The target is an SGNH hydrolase-type esterase domain-containing protein from the anaerobic gut fungus Neocallimastix californiae.

Target sequence: MSNNKIFYHKWNSNNSLFAFFIGHNDIKLIRRNNIEIDISSIINGLFNIINNLYDVGARNILILELLPVYIGPIKDTCYKNLKKEDILMFNNYIKINAKKFFNEHYNTNIIIYNTLERVENIIDNCNMFGFKNCTHAYRMVWRNRTENIRDYFWNNSHLSEKGNKILTNDIDNILWSLNKKKRN

The binder is a nanobody, numbered sequentially along its chain rather than by an antibody scheme.

Starting binder: QVQLAESGGGLVQAGGSLRLSCAASGRTFSLDLMGWFRQAPGKERDFVAGIELGNGITYYADSVKGRFTITRDNYKNTLYLQMDSLKPEDTAVYYCKGRESSSSSNSGRDVWGQGTLVTVSS

Folding the sequences together gives this model.
């Protein structure tokens, strides 16, 4: 018998948000192994999952666009051979499919968080956001013990905790603004 | 054009408080990001605090978090830095910085004030 632990309260469309921040590993796998994979089929798979969630009552969807990892520490092995066009195409397919899904599904809310534009702006204005380095990963220098991770936007191929907090605050503000509209 | 003018600097005892002001004039509607920087003698200009004007989100250097508070008055086009629990290490010339938004792929333009001296005596 399974030892699953189930913590259960009734959920419904009014109290649940379904968030997706995926696709980086798919793009990485394509370019690392030089495999031709149809990005549109990856996105279709994502929206099949979203559709299944809709069928069981999900109505509030958040999709974060891919990070512009081509600006980050691309020399790390994680994103070797990555093309900017791959990220742009993936993000464009998200937008196209989200619009289609919204038009075809009654009473659905879909939020696309513009991760790419936001991150590019932070990198361009690095010091105004309290970082000293927005192009190199802290992981490449952590052995020096003279470097502080809180000065870095990138930890490795992922954002630092401080970098992620900026995105989290953005999303929190978006969700609060939508809550105000519902109460009107 | 946007112009920035700082005021409120001076001499203060350690543990004391001071409030800096940065008055913005000109095409102030083009600003989307403002902040405070400081430069101690012989050192590079360091970030102190920042604020996004569209959403009000603030950012602080670790060395001042919990002691300094950045705020804005949109009606007066004035940025403030409330500095509490001041330490001798806070002694520096404090500069106000503004960032003008750009519609092109080029980065926007930085605007700096002239600076105001803060001296914290032990």
């Amino acid at each position: 018998m399974s030892n699953n632990k189930i913590f259960y309260h009734k959920w419904n469309s009014n109290n649940s948000l379904f968030a997706f921040f995926i696709g980086h590993n798919d793009i990485k796998l394509i370019r690392r192994n030089n495999i031709e994979i149809d990005i549109s089929s990856i996105i279709n798979g994502l929206f099949n999952i979203i559709n299944n969630l809709y069928d069981v009552g999900a109505r509030n969807i958040l999709i974060l666009e891919l990070l512009p990892v081509y600006i980050g520490p691309i020399k790390d092995t994680c994103y070797k051979n990555l093309k900017k066009e791959d990220i742009l195409m993936f993000n464009n397919y998200i937008k196209i499919n989200a619009k289609k899904f919204f038009n075809e599904h009654y009473n659905t809310n879909i939020i696309i968080y513009n991760t790419l534009e936001r991150v590019e702006n932070i990198i361009d204005n690095c010091n105004m956001f309290g970082f000293k380095n927005c192009t190199h990963a802290y992981r490449m220098v952590w052995r020096n013990r003279t470097e502080n991770i809180r000065d870095y936007f990138w930890n490795n191929s992922h954002l630092s905790e401080k970098g992620n907090k900026i995105l989290t605050n953005d999303i929190d503000n978006i969700l609060w603004s939508l809550n105000k509209k519902k109460r009107n | 054009q946007v112009q920035l003018a700082e005021s409120g600097g001076g001499l203060v005892q350690a543990g004391g408080s001071l409030r800096l002001s940065c008055a913005a004039s000109g095409r102030t509607f083009s600003l989307d990001l403002m902040g405070w920087f400081r430069q101690a003698p012989g050192k590079e200009r360091d970030f102190v605090a920042g604020i996004e004007l569209g959403n009000g989100i603030t950012y602080y250097a670790d060395s001042v978090k919990g002691r300094f508070t950045i705020t804005r008055d949109n009606y007066k086009n004035t940025l403030y830095l409330q500095m509490d629990s001041l330490k001798p290490e806070d002694t520096a010339v404090y500069y106000c910085k503004g960032r003008e938004s750009s519609s092109s792929s080029n980065s926007g333009r930085d605007v700096w004030g002239q600076g105001t001296l803060v001296t914290v005596s032990s």

The site is mostly helical, centred on target Asn125, Asn127, Met128 and Phe129 and flanked by charged residues. Every structure and binding outcome here is computed, and none is measured. Each mutant is compared with the template, the best design so far.

## Mutant 1

In the binder, Gly35 (CDR1) grazes target Met128, while Arg99 (CDR3) packs against and hydrogen-bonds to target Asn125. Is a colleague right that Gly35→Gln/Arg99→Glu weakens binding?

Prediction: Yes, greatly. No reliable pose emerges. Crowding at 35 or loss of the arginine's hydrogen bond could be responsible.

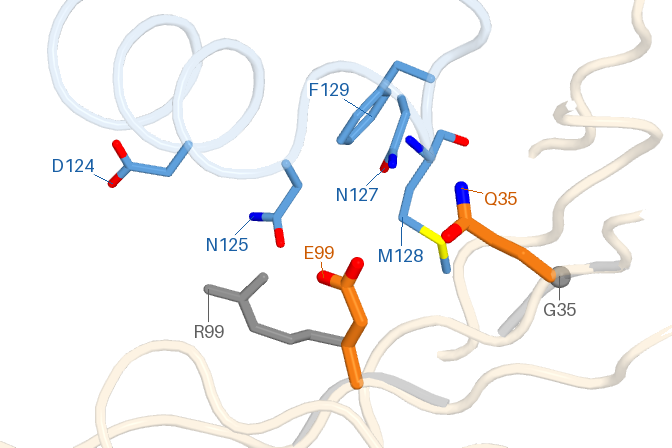
Gly35→Gln/Arg99→Glu overlaid on the template's pose near target Asn125 and Met128, with old side chains gray, new ones orange and target residues blue. Dashes in these pictures mark polar contacts in a single prediction; only those that persist from model to model count as bonds in the text.

## Mutant 2

Lys97 (CDR3) rests against target Met128. Would ordering Lys97→Tyr give a better binder?

Prediction: No, a much worse one, with no dependable placement. A rigid ring may fit poorly where a flexible chain lay.

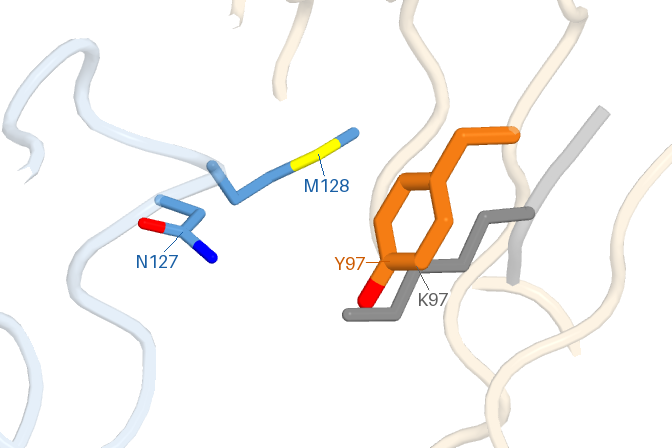
Lys97→Tyr beside target Asn127 and Met128.

## Mutant 3

Does Lys97→Met, at the same contact with target Met128, sacrifice binding strength?

Prediction: Yes, heavily, and the pose is uncertain. Methionine is flexible and similar in size, so lysine's charged tip, missing from both replacements, probably matters.

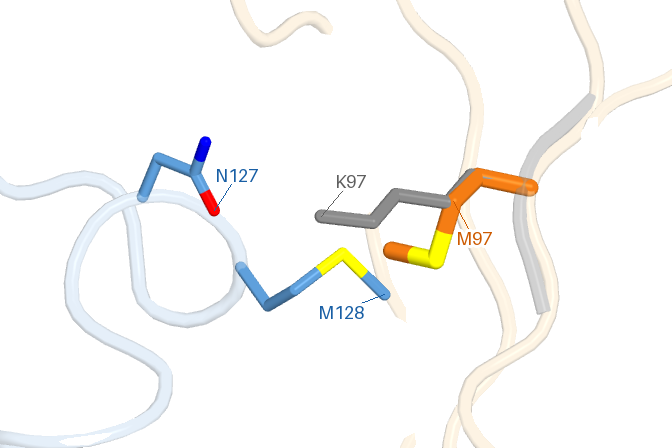
Lys97→Met overlaid on the template's pose near target Asn127 and Met128.

## Mutant 4

Tyr59 (CDR2) hydrogen-bonds to target Arg118 and lies against target Phe129 and Ile166. Does Tyr59→Pro favour binding or disfavour it?

Prediction: It strongly disfavours it, leaving no convincing pose. Proline lacks both the aromatic ring and the hydroxyl, and may also distort the backbone.

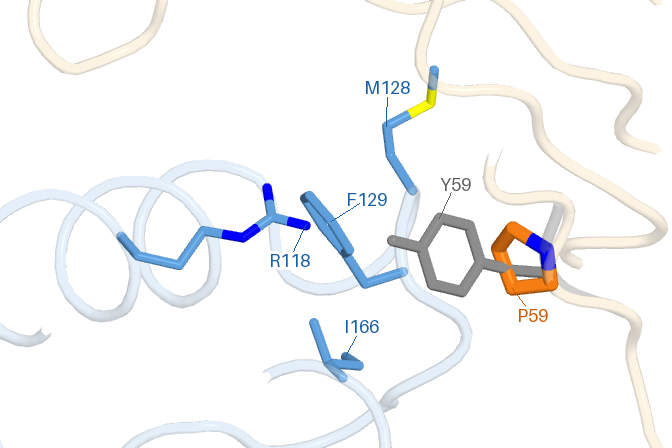
Tyr59→Pro overlaid on the template's pose near target Arg118, Phe129 and Ile166.

## Mutant 5

Gly35 skims target Met128, and Tyr59 meets target Arg118, Phe129 and Ile166. Is it true that Gly35→Lys/Tyr59→Arg binds more poorly?

Prediction: Yes, plainly, and its placement is unresolved. Arg59 might repel target Arg118, or Lys35 might crowd the interface.

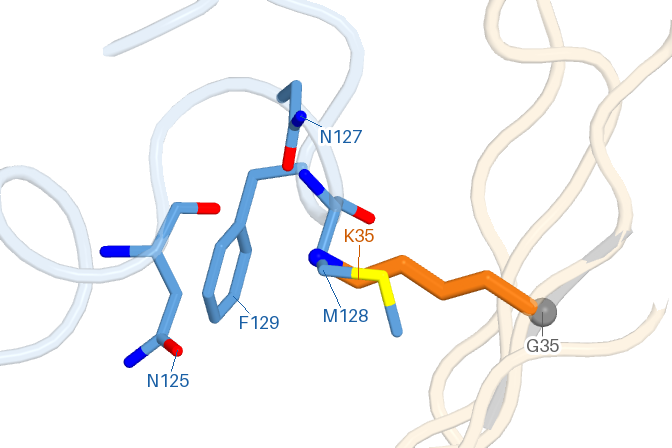
Gly35→Lys, from this double mutant, overlaid on the template's pose near target Met128 and Phe129.

## Mutant 6

Arg99 packs and hydrogen-bonds against target Asn125. Would Arg99→Tyr be a better binder to order?

Prediction: No, a far poorer one, without a trustworthy pose. Tyrosine probably cannot reproduce arginine's flexible reach and hydrogen-bond geometry.

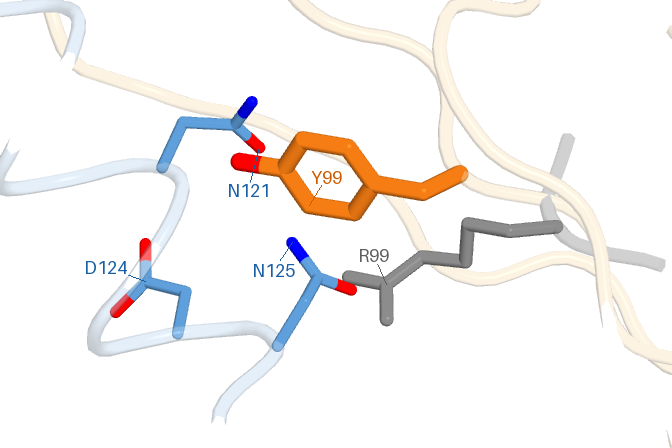
Arg99→Tyr beside target Asn121, Asp124 and Asn125.

## Mutant 7

Tyr59 and Arg99 hydrogen-bond to target Arg118 and Asn125, respectively. Does Tyr59→Phe/Arg99→Met cost binding strength?

Prediction: Yes, a great deal, and no firm pose is found. Both replacements keep nonpolar bulk but lose polar tips, suggesting that packing alone is insufficient. Their effects cannot be separated.

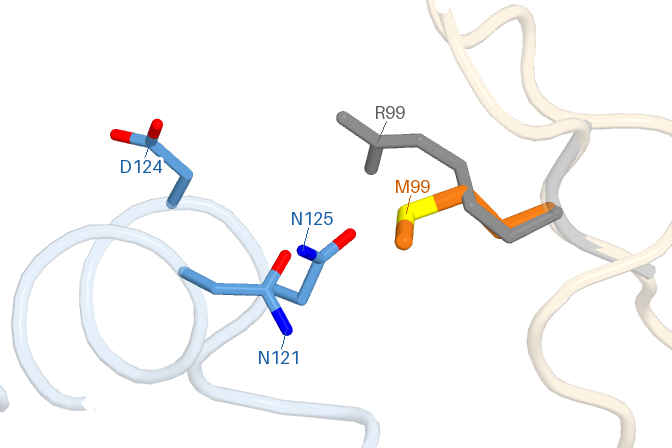
Arg99→Met, from this double mutant, overlaid on the template's pose near target Asp124 and Asn125.

## Mutant 8

Leu33 (CDR1) nestles against target Asn125, Met128 and Phe129, while Gly35 brushes that methionine. Does Leu33→Phe/Gly35→Glu help binding or hinder it?

Prediction: It hinders it severely, with no reliable docking. Either larger side chain could overfill the space around target Met128.

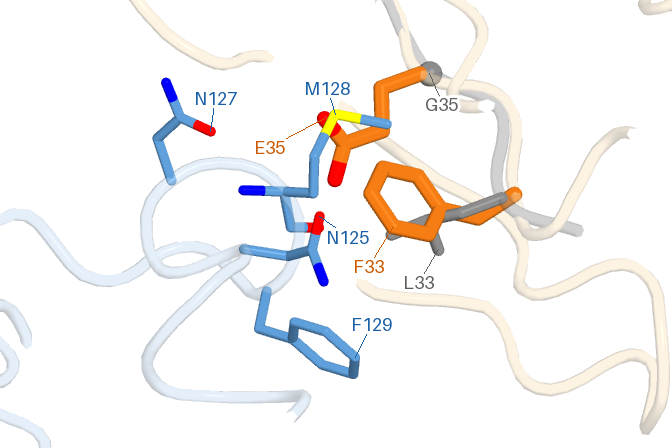
Leu33→Phe/Gly35→Glu overlaid on the template's pose near target Asn125, Met128 and Phe129.

## Mutant 9

Neither Phe29 (CDR1) nor Ser104 (CDR3) steadily touches the target. Is a colleague right to expect weaker binding from Phe29→Ser/Ser104→Asp?

Prediction: Yes, much weaker, with an uncertain pose. The contacts do not explain this, although Phe29 may support its loop's shape.

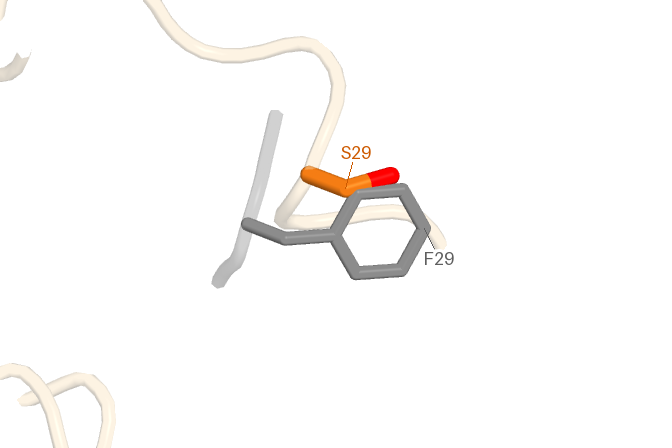
Phe29→Ser, from this double mutant, with no target residue close enough to draw.

## Mutant 10

Gly35 lightly touches target Met128, and Lys97 packs against it. Would ordering Gly35→Tyr/Lys97→Met improve on the template?

Prediction: No, it is far worse and has no settled pose. Lys97→Met is already damaging alone, so this says little about Tyr35.

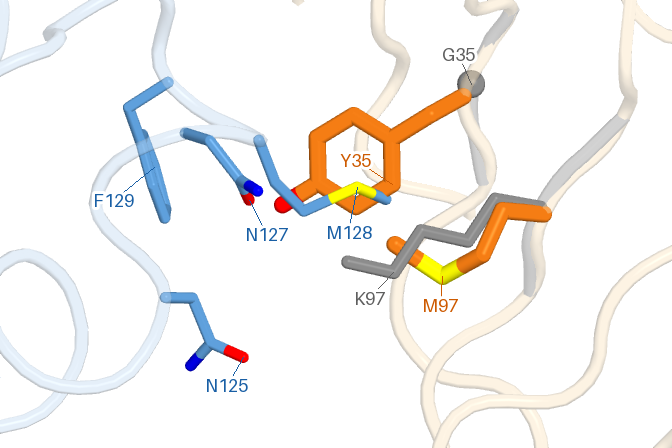
Gly35→Tyr/Lys97→Met overlaid on the template's pose near target Asn127 and Met128.

## Mutant 11

Ser103 and Ser105 (CDR3) make no lasting target contact. Does Ser103→Gly/Ser105→Arg sacrifice binding strength?

Prediction: No, strength improves greatly, and this becomes the template. Arg105 packs against target Glu120 and Asp124 and forms salt bridges with both, apparently outweighing a nearby like charge, target Lys84. Gly103 makes no steady contact. The salt bridges are the likely reason, though this pair alone cannot assign the credit.

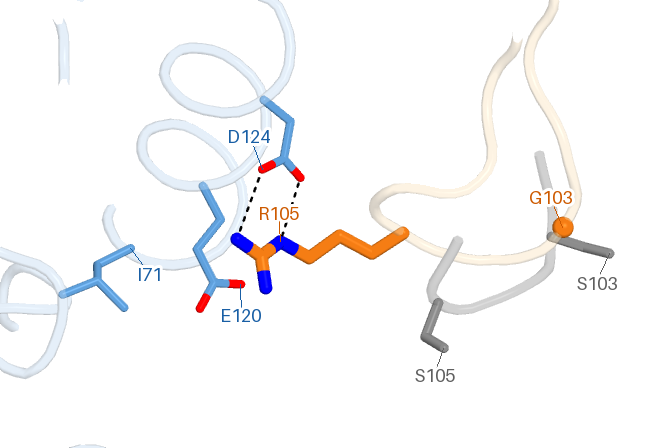
Ser103→Gly/Ser105→Arg near target Ile71, Glu120 and Asp124.

## Mutant 12

Arg105 now pairs with target Glu120 and Asp124. Does Arg105→Gly favour binding or disfavour it?

Prediction: It sharply disfavours it, and the pose becomes unreliable. Gly103 is still present, which points to the arginine as the main source of the previous gain.

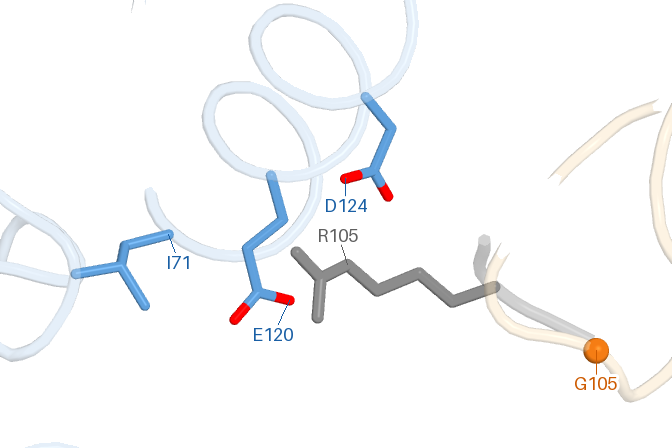
Arg105→Gly overlaid on the template's pose near target Ile71, Glu120 and Asp124.

## Mutant 13

Asp32 (CDR1) has no steady contact with the target. Is it true that Asp32→Ser binds more poorly?

Prediction: No, it binds plainly more strongly and becomes the template. Ser32 makes no steady contact either, so contacts do not explain the gain. Removing a negative charge may help the binder approach the target's acidic patch.

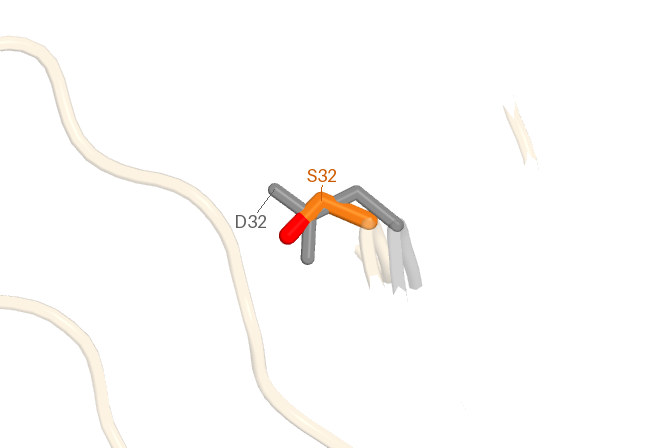
Asp32→Ser, with no target residue close enough to draw.

## Mutant 14

Leu33 packs against target Asn125, Met128 and Phe129, and Arg105 bridges target Glu120 and Asp124. Would ordering Leu33→Val/Arg105→Asp give a better binder?

Prediction: No, a much worse one. Val33 reaches only target Met128, and Asp105 has no steady partner, perhaps repelled by the acids. Either loss could outweigh a new hydrogen bond from binder Arg99 to the backbone of target Asp124.

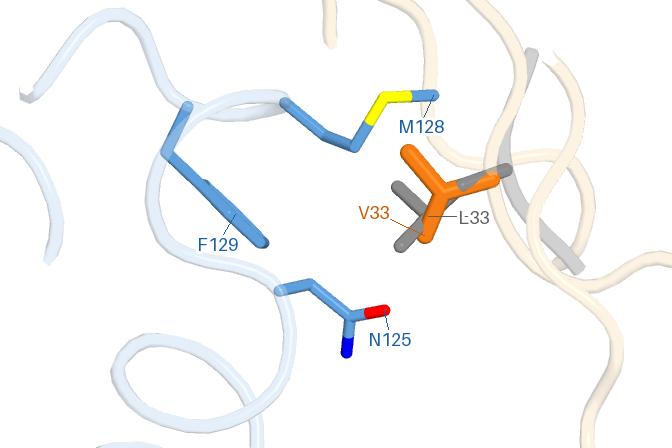
Leu33→Val, from this double mutant, beside target Asn125, Met128 and Phe129.

## Mutant 15

Does Arg105→Thr, at the salt bridges with target Glu120 and Asp124, give up binding strength?

Prediction: Yes, plainly. Thr105 makes no lasting contact, presumably because a short, neutral side chain can neither reach the acids nor complement their charge.

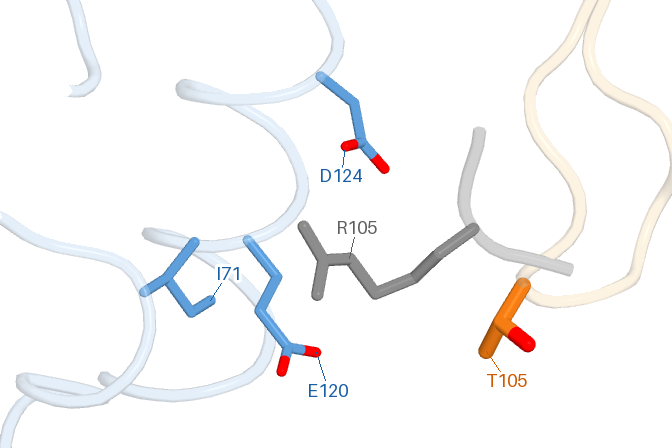
Arg105→Thr near target Ile71, Glu120 and Asp124.

## Mutant 16

Gly35 just reaches target Met128, while Arg105 engages target Glu120 and Asp124. Does Gly35→Ala/Arg105→Phe help binding or hinder it?

Prediction: It hinders it greatly, giving no dependable pose. Phenylalanine cannot form salt bridges, which could account for the drop whatever Ala35 does.

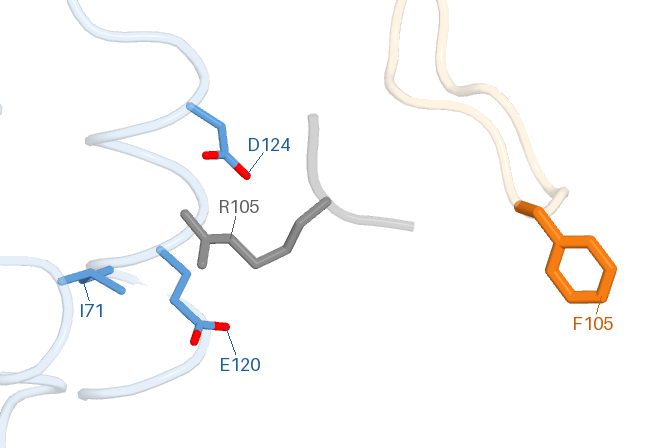
Arg105→Phe, from this double mutant, overlaid on the template's pose near target Glu120 and Asp124.

## Mutant 17

Gly35 and Asn106 (CDR3) only graze target Met128 and Asp124, respectively. Is a colleague right that Gly35→Pro/Asn106→Gly weakens binding?

Prediction: Yes, by a wide margin, and the placement is unclear. Such light contacts explain little. Proline may disturb the strand, or glycine may loosen the loop carrying Arg105.

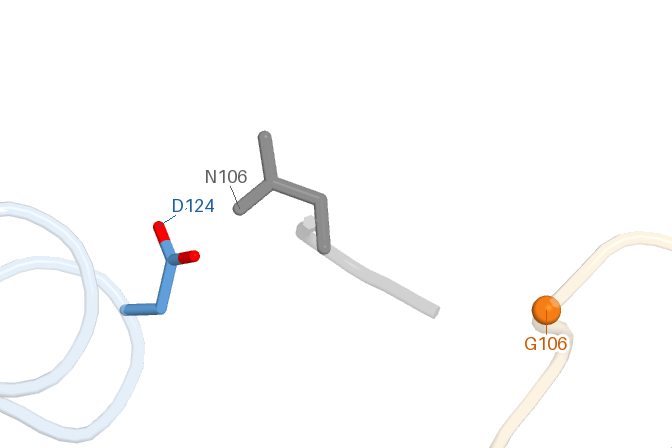
Asn106→Gly, from this double mutant, overlaid on the template's pose near target Asp124.

## What this target wants

The best design is mutant 13, carrying Asp32→Ser/Ser103→Gly/Ser105→Arg. It is predicted to bind far better than the starting nanobody, with a confidently modelled interface.

Final binder: QVQLAESGGGLVQAGGSLRLSCAASGRTFSLSLMGWFRQAPGKERDFVAGIELGNGITYYADSVKGRFTITRDNYKNTLYLQMDSLKPEDTAVYYCKGRESSGSRNSGRDVWGQGTLVTVSS

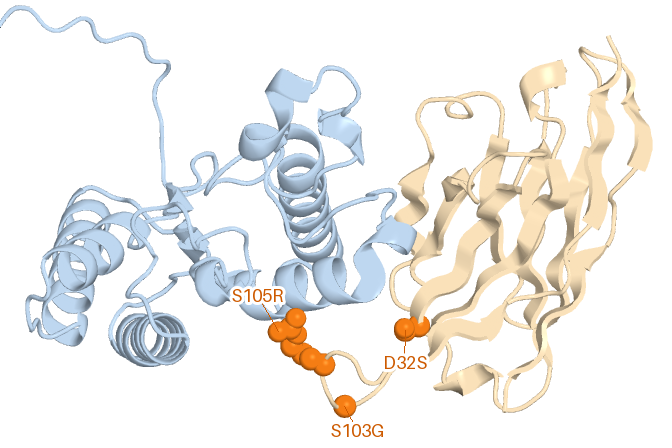
The final complex, with the target pale blue, the binder pale orange and side chains that differ from the start as orange spheres.

The predictions favour close nonpolar packing around target Met128 and Phe129. Binder Leu33 touches both, while framework Phe37 and Phe47 also press on the methionine. Tyr59 lays its ring against target Phe129 and Ile166 and hydrogen-bonds to target Arg118.

Around this core, they favour long, positively charged CDR3 side chains. Arg105 complements target Glu120 and Asp124, and Arg99 hydrogen-bonds to target Asn125. Lys97 packs against target Met128 and, in the final model, hydrogen-bonds to target Asn127. Binder Glu52 and Asp62 form salt bridges with target Arg118 and Arg150, respectively, though neither they nor the framework phenylalanines are varied here. At binder position 32, serine is preferred to aspartate.

The predictions argue against neutral or acidic replacements at binder positions 97, 99 and 105, and against proline at 59. Leu33 and Gly35 are safest left alone, although every change to them comes paired with another mutation. Even residues without target contacts can shift predicted binding, so they too need care.